Researcher: The target is an immunoglobulin domain protein from Strongyloidea.

Target sequence: MRSYFPARPVVSVNSSDSMSVSPSDPSLVVAAPLHVSMESTAHIICPVNGYPHPLIVWYKDGIPLETSTKVSFHKNTVEINRIEDEDAGIYRCVASNQFPIYVDGPEQEFEVKVDRQLRISG

Starting minibinder, 68 residues: SPESEAPLTPKHLRHVRKALDVLRRARRQGLDPREYAEPFLAGAKESPSKRYQRFLRAQLERFIAENQ

Structure prediction before any mutation:
């Protein structure tokens, strides 16, 4: 008998945010573009929850993002400092917490991906 | 039972490595690895292998202790 039931990652509903599921990949959600000003700090939220708290990896245009003076991470948020033209692009968070915890069970993780385009206003 | 104390299989060892990988990923993100160990320990109770259950716990607790 199982004594623990982890909850797979799901996208959090936000009434002010427009999102759609990709027709070709049901694990991919496309969120509305984020508009930021030059020189500002962008805060891009991975709108997921689950138990345990999902492990989140961020990508920009397919390239992994890492901590730097430009980029920092806080829980579900990536922060991009001093926005420049080159910071525009597609930011993806990949969230996972359904790990293969049973020896005789499925061996693959379950993931949810959320894409958000960062656009510079003006 | 005798099966509960049989030697660990390659499958058992692969799952221990997967669990340790998850803890490493959690640590790299500044999260508490103990929260990620708990699901693996709970899932291990489904195994008839008591040796696997003890080995997994020892490996995960050692990782947590060494990475305080």

What site does the binder cover?

Modeller: A largely hydrophobic surface of loops and strands, centred on target Tyr51 to Val57 and Asn97 to Glu107. Binder helix 1 runs from target Val103 past Phe99 to Leu55, while helix 2 covers Pro52 and Ile101. All structures and binding effects here come from computation rather than measurement. Each variant is compared with the template, the best design so far.

Researcher: What does R25K+Q29M do in helix 1?

Modeller: It is predicted to be harmful. Both original residues lean on target Leu55. Binder Arg25 also forms a salt bridge with target Glu109, and Gln29 hydrogen-bonds to the target's Ile56 backbone. The variant has no reliable placement. Methionine lacks glutamine's bonding amide, which may matter, but neither swap is isolated.

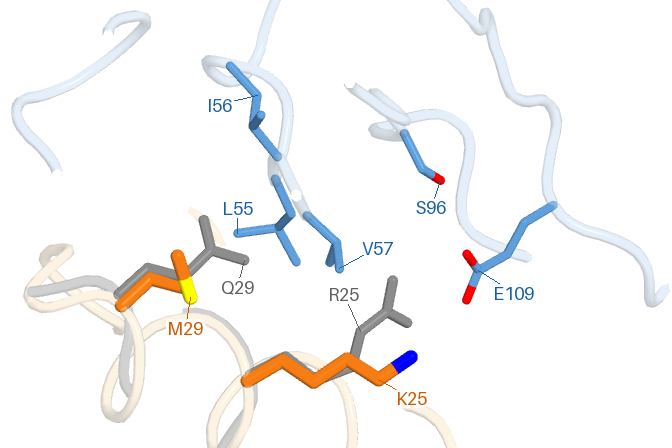
R25K+Q29M, with old side chains gray, new ones orange, and target residues including Leu55, Ile56 and Glu109 blue. Dashes in these pictures mark polar contacts in a single prediction; a bond that most other predictions lack is treated as absent in the text.

Researcher: And Y36F+P39V in helix 2?

Modeller: That scores below the template. Binder Phe36 keeps target Pro52, Leu55 and Phe99 but loses His53, including tyrosine's hydrogen bond to its backbone. Binder Val39 keeps target Ile101 and trades Tyr4 for Pro52. Helix 1 gains some contacts, apparently without offsetting the losses.

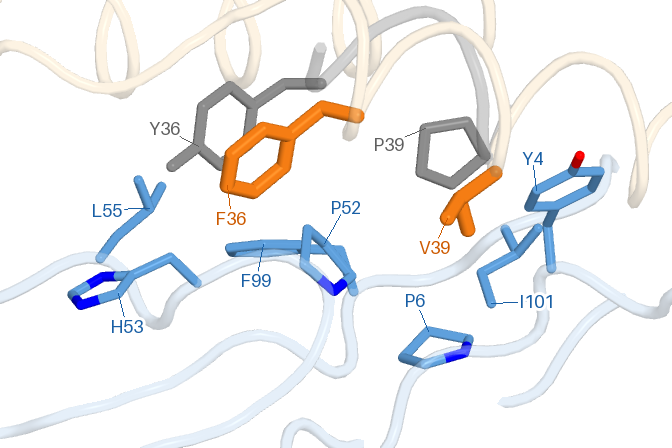
Y36F+P39V beside target Tyr4, Pro52, His53, Phe99 and Ile101.

Researcher: How does K11R+E46M fare?

Modeller: It is expected to be a weaker binder. Lys11 in helix 1 touches target Val103 and pairs with Asp104, while Glu46 in helix 2 meets target Arg2 and Tyr102. Arginine preserves the positive charge, whereas methionine removes a negative one near Arg2. That is a possible cost, though the new arrangement is uncertain.

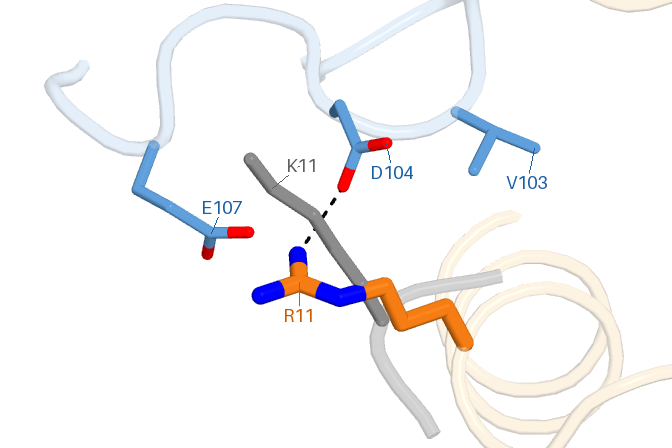
K11R with target Val103, Asp104 and Glu107.

Researcher: What about V22I+E46M?

Modeller: This pair is also predicted to be harmful. Val22 in helix 1 rests against target Phe99, where a larger isoleucine might crowd the ring. No dependable structure emerges to check that, and E46M could equally be responsible.

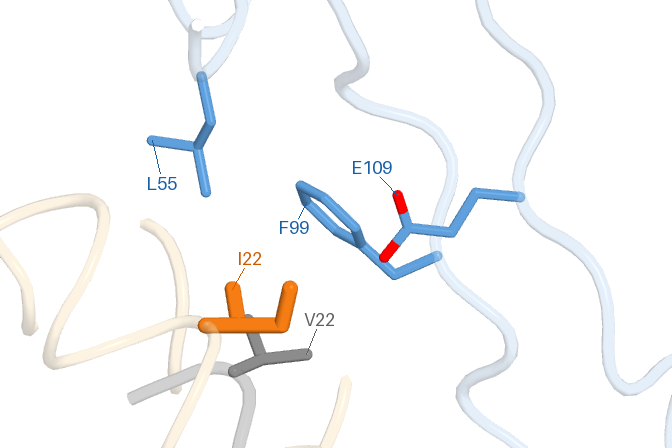
V22I near target Leu55, Phe99 and Glu109.

Researcher: What happens with Y36F alone?

Modeller: It scores far below the template, with no trustworthy binding geometry. The swap removes only the hydroxyl of binder Tyr36, which suggests that its hydrogen bond to the target's His53 backbone is an important anchor in the starting design.

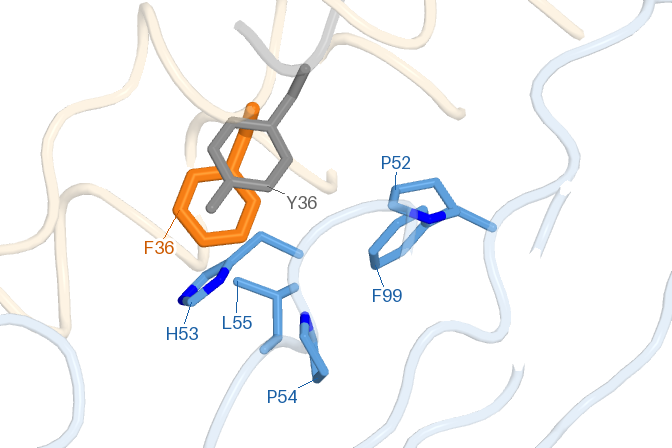
Y36F among target Pro52, His53, Leu55 and Phe99.

Researcher: And L31R+Y36D?

Modeller: A much weaker binder is expected, and its position is unresolved. Leu31, in the binder loop after helix 1, originally touches target His53. Asp36 replaces a ring lying against target Pro52, Leu55 and Phe99 with a short, charged group, probably a poor match for those nonpolar neighbours. Arg31 may contribute too.

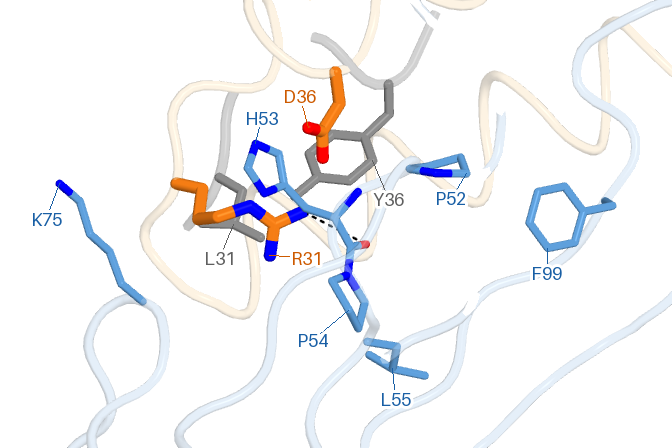
L31R+Y36D with target Pro52, His53, Leu55, Lys75 and Phe99.

Researcher: What does E35R do in helix 2?

Modeller: The prediction is that it is harmful. Binder Glu35 only grazes target Pro52, and the variant cannot be placed reliably, so contacts don't explain this. The reversed charge might be unwelcome near target Lys75.

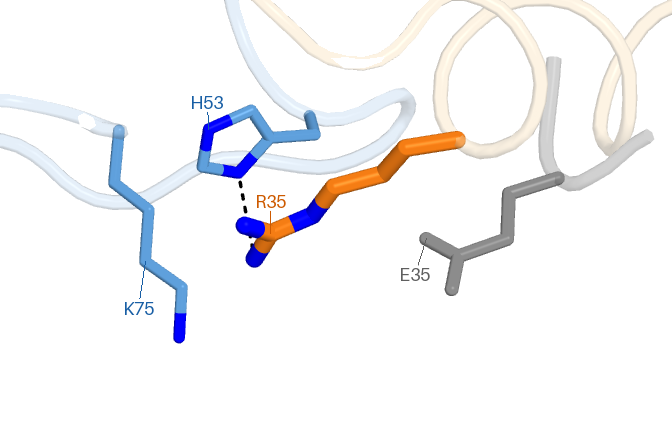
E35R near target His53 and Lys75.

Researcher: How about A42L+E46L, further along that helix?

Modeller: It scores below the template. Binder Ala42 sits against target Tyr4, and Glu46 against Arg2 and Tyr102. The leucines offer more hydrophobic surface, yet no clear complex results. Extra bulk at 42 or lost charge at 46 could be the reason.

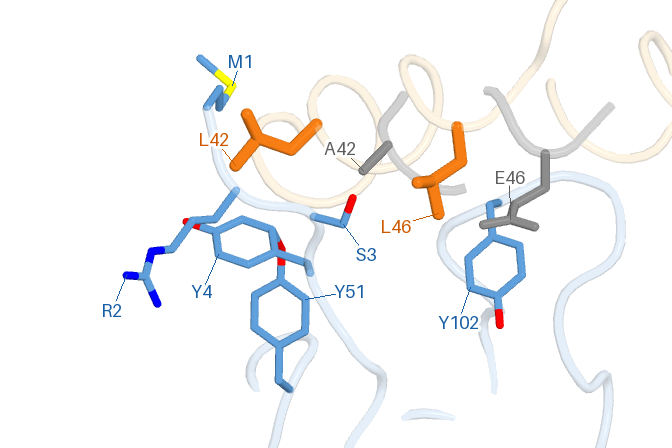
A42L+E46L beside target Arg2, Tyr4 and Tyr102.

Researcher: And K18E+E46Q?

Modeller: That is predicted to be very harmful, leaving the docking uncertain. Lys18 in helix 1 forms a salt bridge with target Glu107, so glutamate there would plausibly turn attraction into repulsion. Binder Glu46 loses its charge at the same time, so the effects can't be separated.

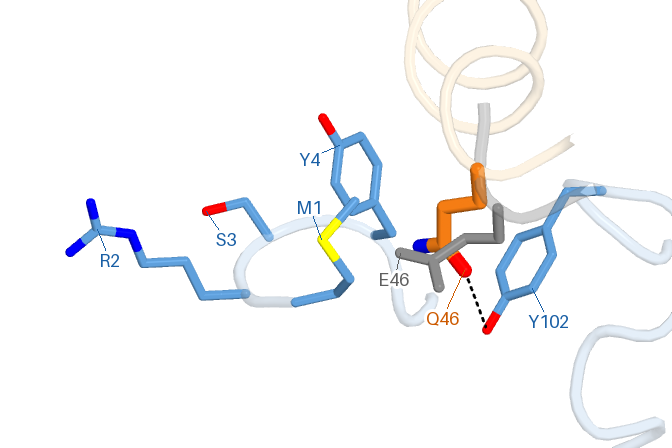
E46Q with target Arg2, Tyr4 and Tyr102.

Researcher: What comes of L31Y in the loop?

Modeller: It is expected to be a stronger binder and becomes the template. Where leucine touches only target His53, tyrosine also hydrogen-bonds to it, reaches Leu55 and Lys75, and bonds to the Asn76 backbone. Binder Gln29 gains a backbone-to-backbone hydrogen bond with target Lys75. A long ring with a polar tip seems to suit this partly polar edge.

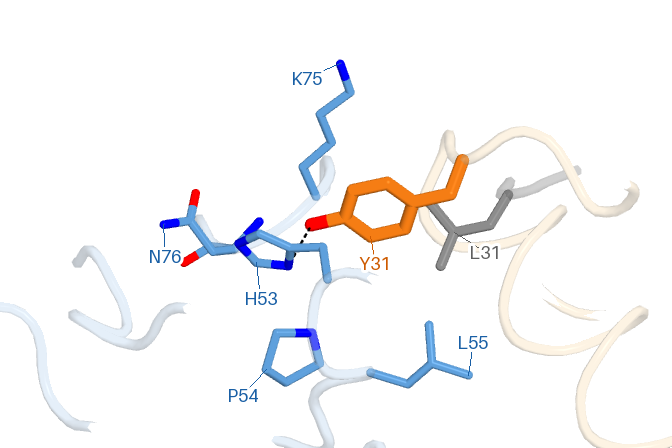
L31Y among target His53, Leu55, Lys75 and Asn76.

Researcher: What does R25M do on that template?

Modeller: It is predicted to be harmless, scoring about the same, and is not kept. Binder Arg25 now touches target Leu55 without the Glu109 salt bridge, and methionine preserves that contact. The nonpolar length of the side chain may be all that is needed here.

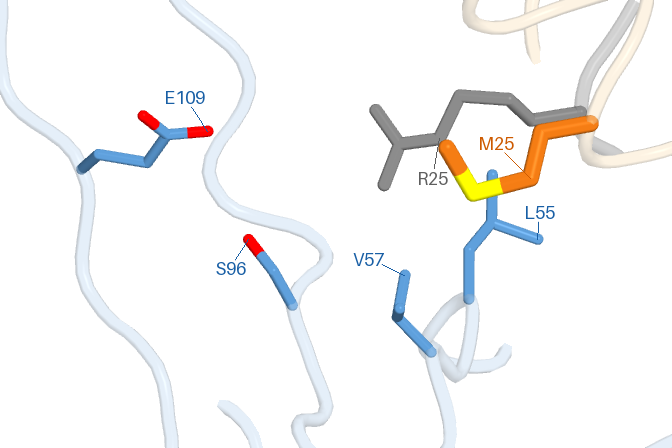
R25M beside target Leu55, Val57, Ser96 and Glu109.

Researcher: And A26I+A42S?

Modeller: The pair scores far below the template. Ala26 in helix 1 lies against target Leu55, and Ala42 in helix 2 against target Tyr4. Isoleucine may be too large for the first spot, or serine too polar for the second, but there is no credible pose to decide.

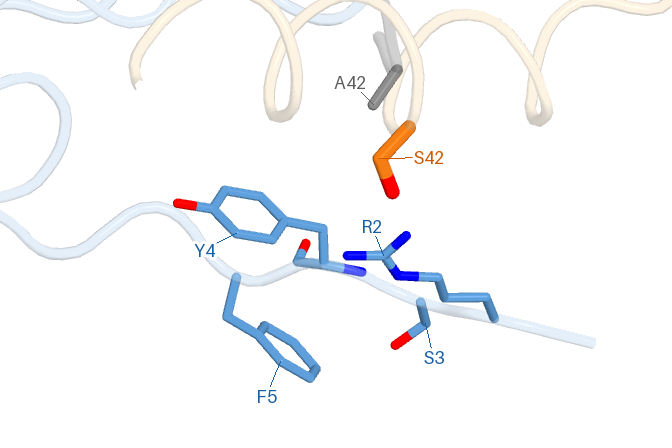
A42S near target Arg2, Ser3, Tyr4 and Phe5.

Researcher: How does P39V+S47T fare?

Modeller: It is predicted to be helpful, and both swaps join Tyr31 in the template. Binder Pro39 touches just target Tyr4 at this stage, whereas valine meets Pro6, Tyr51, Pro52 and Ile101. In the loop after helix 2, Thr47 reaches target Val103, where serine has no lasting contact. Both add nonpolar packing, so either could supply the gain.

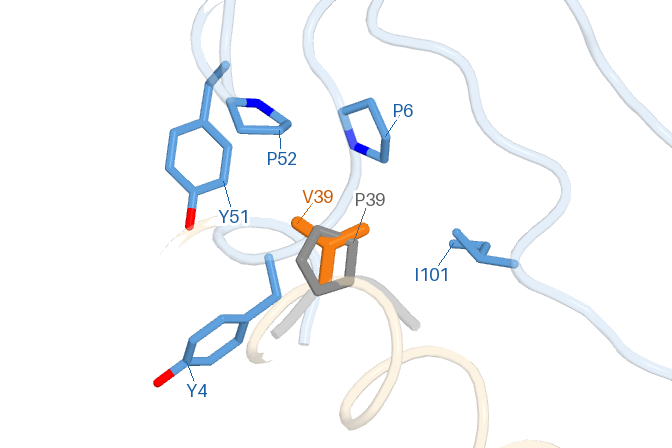
P39V with target Tyr4, Pro6, Tyr51, Pro52 and Ile101.

Researcher: What about Q29M+A42F?

Modeller: It is expected to be a far weaker binder. Binder Met29 still touches target Leu55 and Ile56, but the hydrogen bonds to the Ile56 and Lys75 backbones disappear, as does binder Tyr31's bond to target Asn76. Binder Phe42 extends alanine's contact with target Tyr4 to Phe5 and Pro6. Added packing apparently doesn't replace those bonds, though the bulky ring could itself be disruptive.

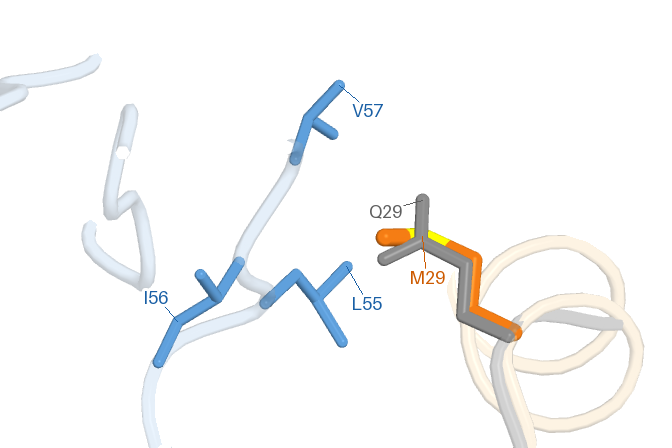
Q29M beside target Leu55, Ile56 and Val57.

Researcher: And E35Q+G43A in helix 2?

Modeller: It scores level with the template, which stays unchanged. Both original residues merely brush the target. Binder Gln35 settles against target Tyr51 and Pro52 and bonds to the His53 backbone, while Ala43 meets target Ile101 and Tyr102. The contacts don't explain why no gain follows.

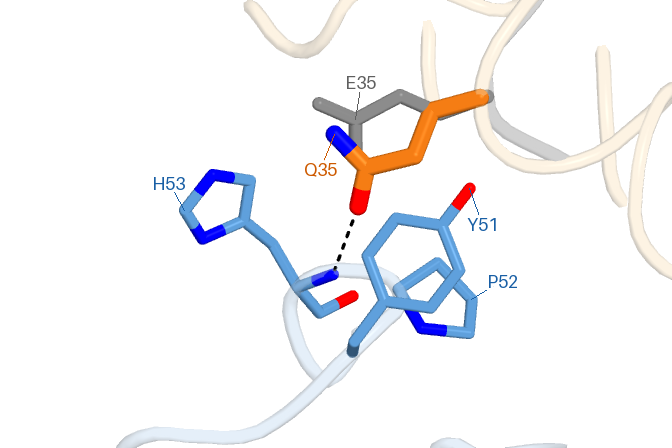
E35Q with target Tyr51, Pro52 and His53.

Researcher: What does Y31I+E35W do?

Modeller: That combination is predicted to be harmful. Binder Ile31 only skims the target, giving up tyrosine's packing and its bond to the Asn76 backbone. Binder Trp35 gains target Tyr51, Pro52 and His53, while Val39 loses target Pro6. The loosened loop or tryptophan's bulk might account for it.

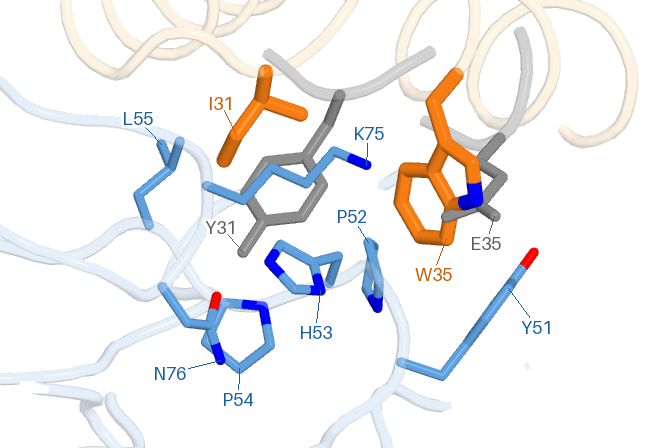
Y31I+E35W among target Tyr51, Pro52, His53, Lys75 and Asn76.

Researcher: How about Y31N+Y36F?

Modeller: It scores above the template and replaces it. Binder Asn31 retains only target His53. Phe36 loses the His53 backbone bond, keeps target Pro52, Leu55 and Phe99, and adds Asn97. Binder Glu38 gains a hydrogen bond to target Tyr51, while Phe40 loses target Phe99.

Y36F alone is predicted to be very harmful in the starting design, so context matters. Here binder Glu35 bonds to the His53 backbone, perhaps making the hydroxyl dispensable. Val39 may help, but Y36F+P39V shows it is not enough for a net gain.

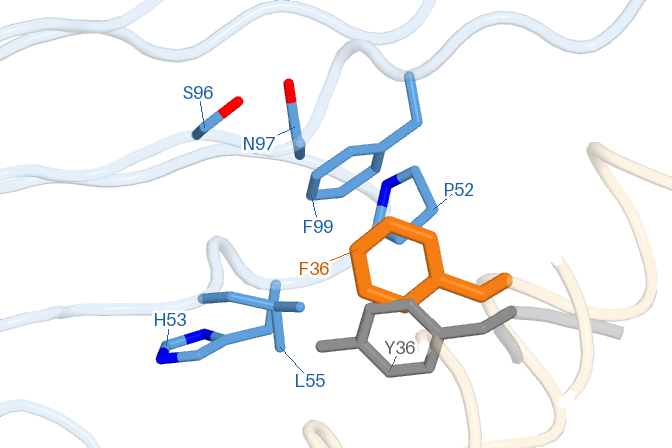
Y36F beside target Pro52, His53, Leu55, Asn97 and Phe99.

Researcher: And Q29M+E35V?

Modeller: A much weaker binder is expected, with no convincing placement. In the template, binder Gln29 bonds to the target backbone at Ile56 and Lys75, and Glu35 at His53. Neither new side chain offers comparable hydrogen bonding, which could loosen this side of the interface.

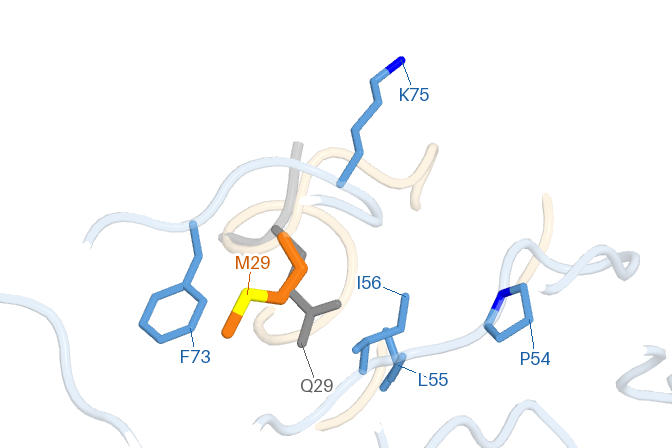
Q29M near target Leu55, Ile56, Phe73 and Lys75.

Researcher: Which design is best overall?

Modeller: The one carrying L31N+Y36F+P39V+S47T. It scores far above the start, and its interface is predicted with confidence.

Final sequence: SPESEAPLTPKHLRHVRKALDVLRRARRQGNDPREFAEVFLAGAKETPSKRYQRFLRAQLERFIAENQ

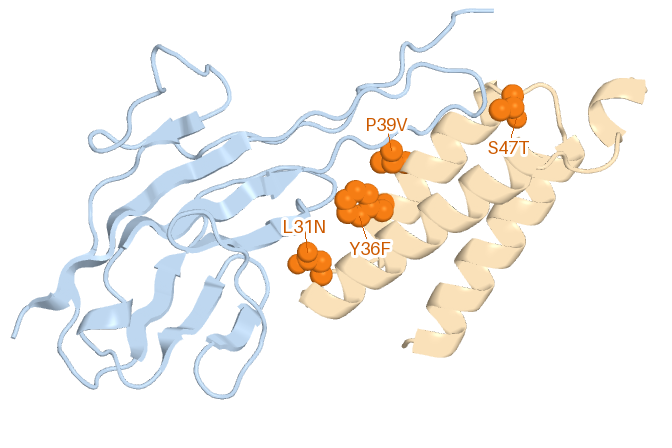
The final complex, with the target pale blue, the binder pale orange, and the side chains of L31N+Y36F+P39V+S47T as orange spheres.

Researcher: So what does this target want from a binder?

Modeller: The predictions favor a hydrophobic centre bordered by hydrogen bonds. An aromatic ring at binder position 36 covers target Pro52, Leu55 and Phe99, with binder Val22 also against Phe99 and binder Val39 and Phe40 against Ile101. Val39 shares its credit with Thr47. Binder Lys11, His12, His15 and Tyr52 surround target Val103.

Around that centre, they favor glutamine at 29 and glutamate or glutamine at 35 to bond with the target backbone, plus lysines at 11 and 18 facing target Asp104 and Glu107. Positions 31 and 36 are best judged together: Tyr31 helps alongside Tyr36, while Asn31 with Phe36 scores higher in a design carrying Val39 and Thr47. Position 25 tolerates methionine.

They disfavor arginine at 35, and removing the Tyr36 hydroxyl with no other change. Every variant with methionine at 29, aspartate at 36, glutamate at 18, isoleucine at 22 or 26, or a replacement for Ala42 or Glu46 also scores lower, although none of those swaps is isolated. Extra contact alone does not ensure stronger predicted binding, particularly when hydrogen bonds to the target backbone are lost along the way.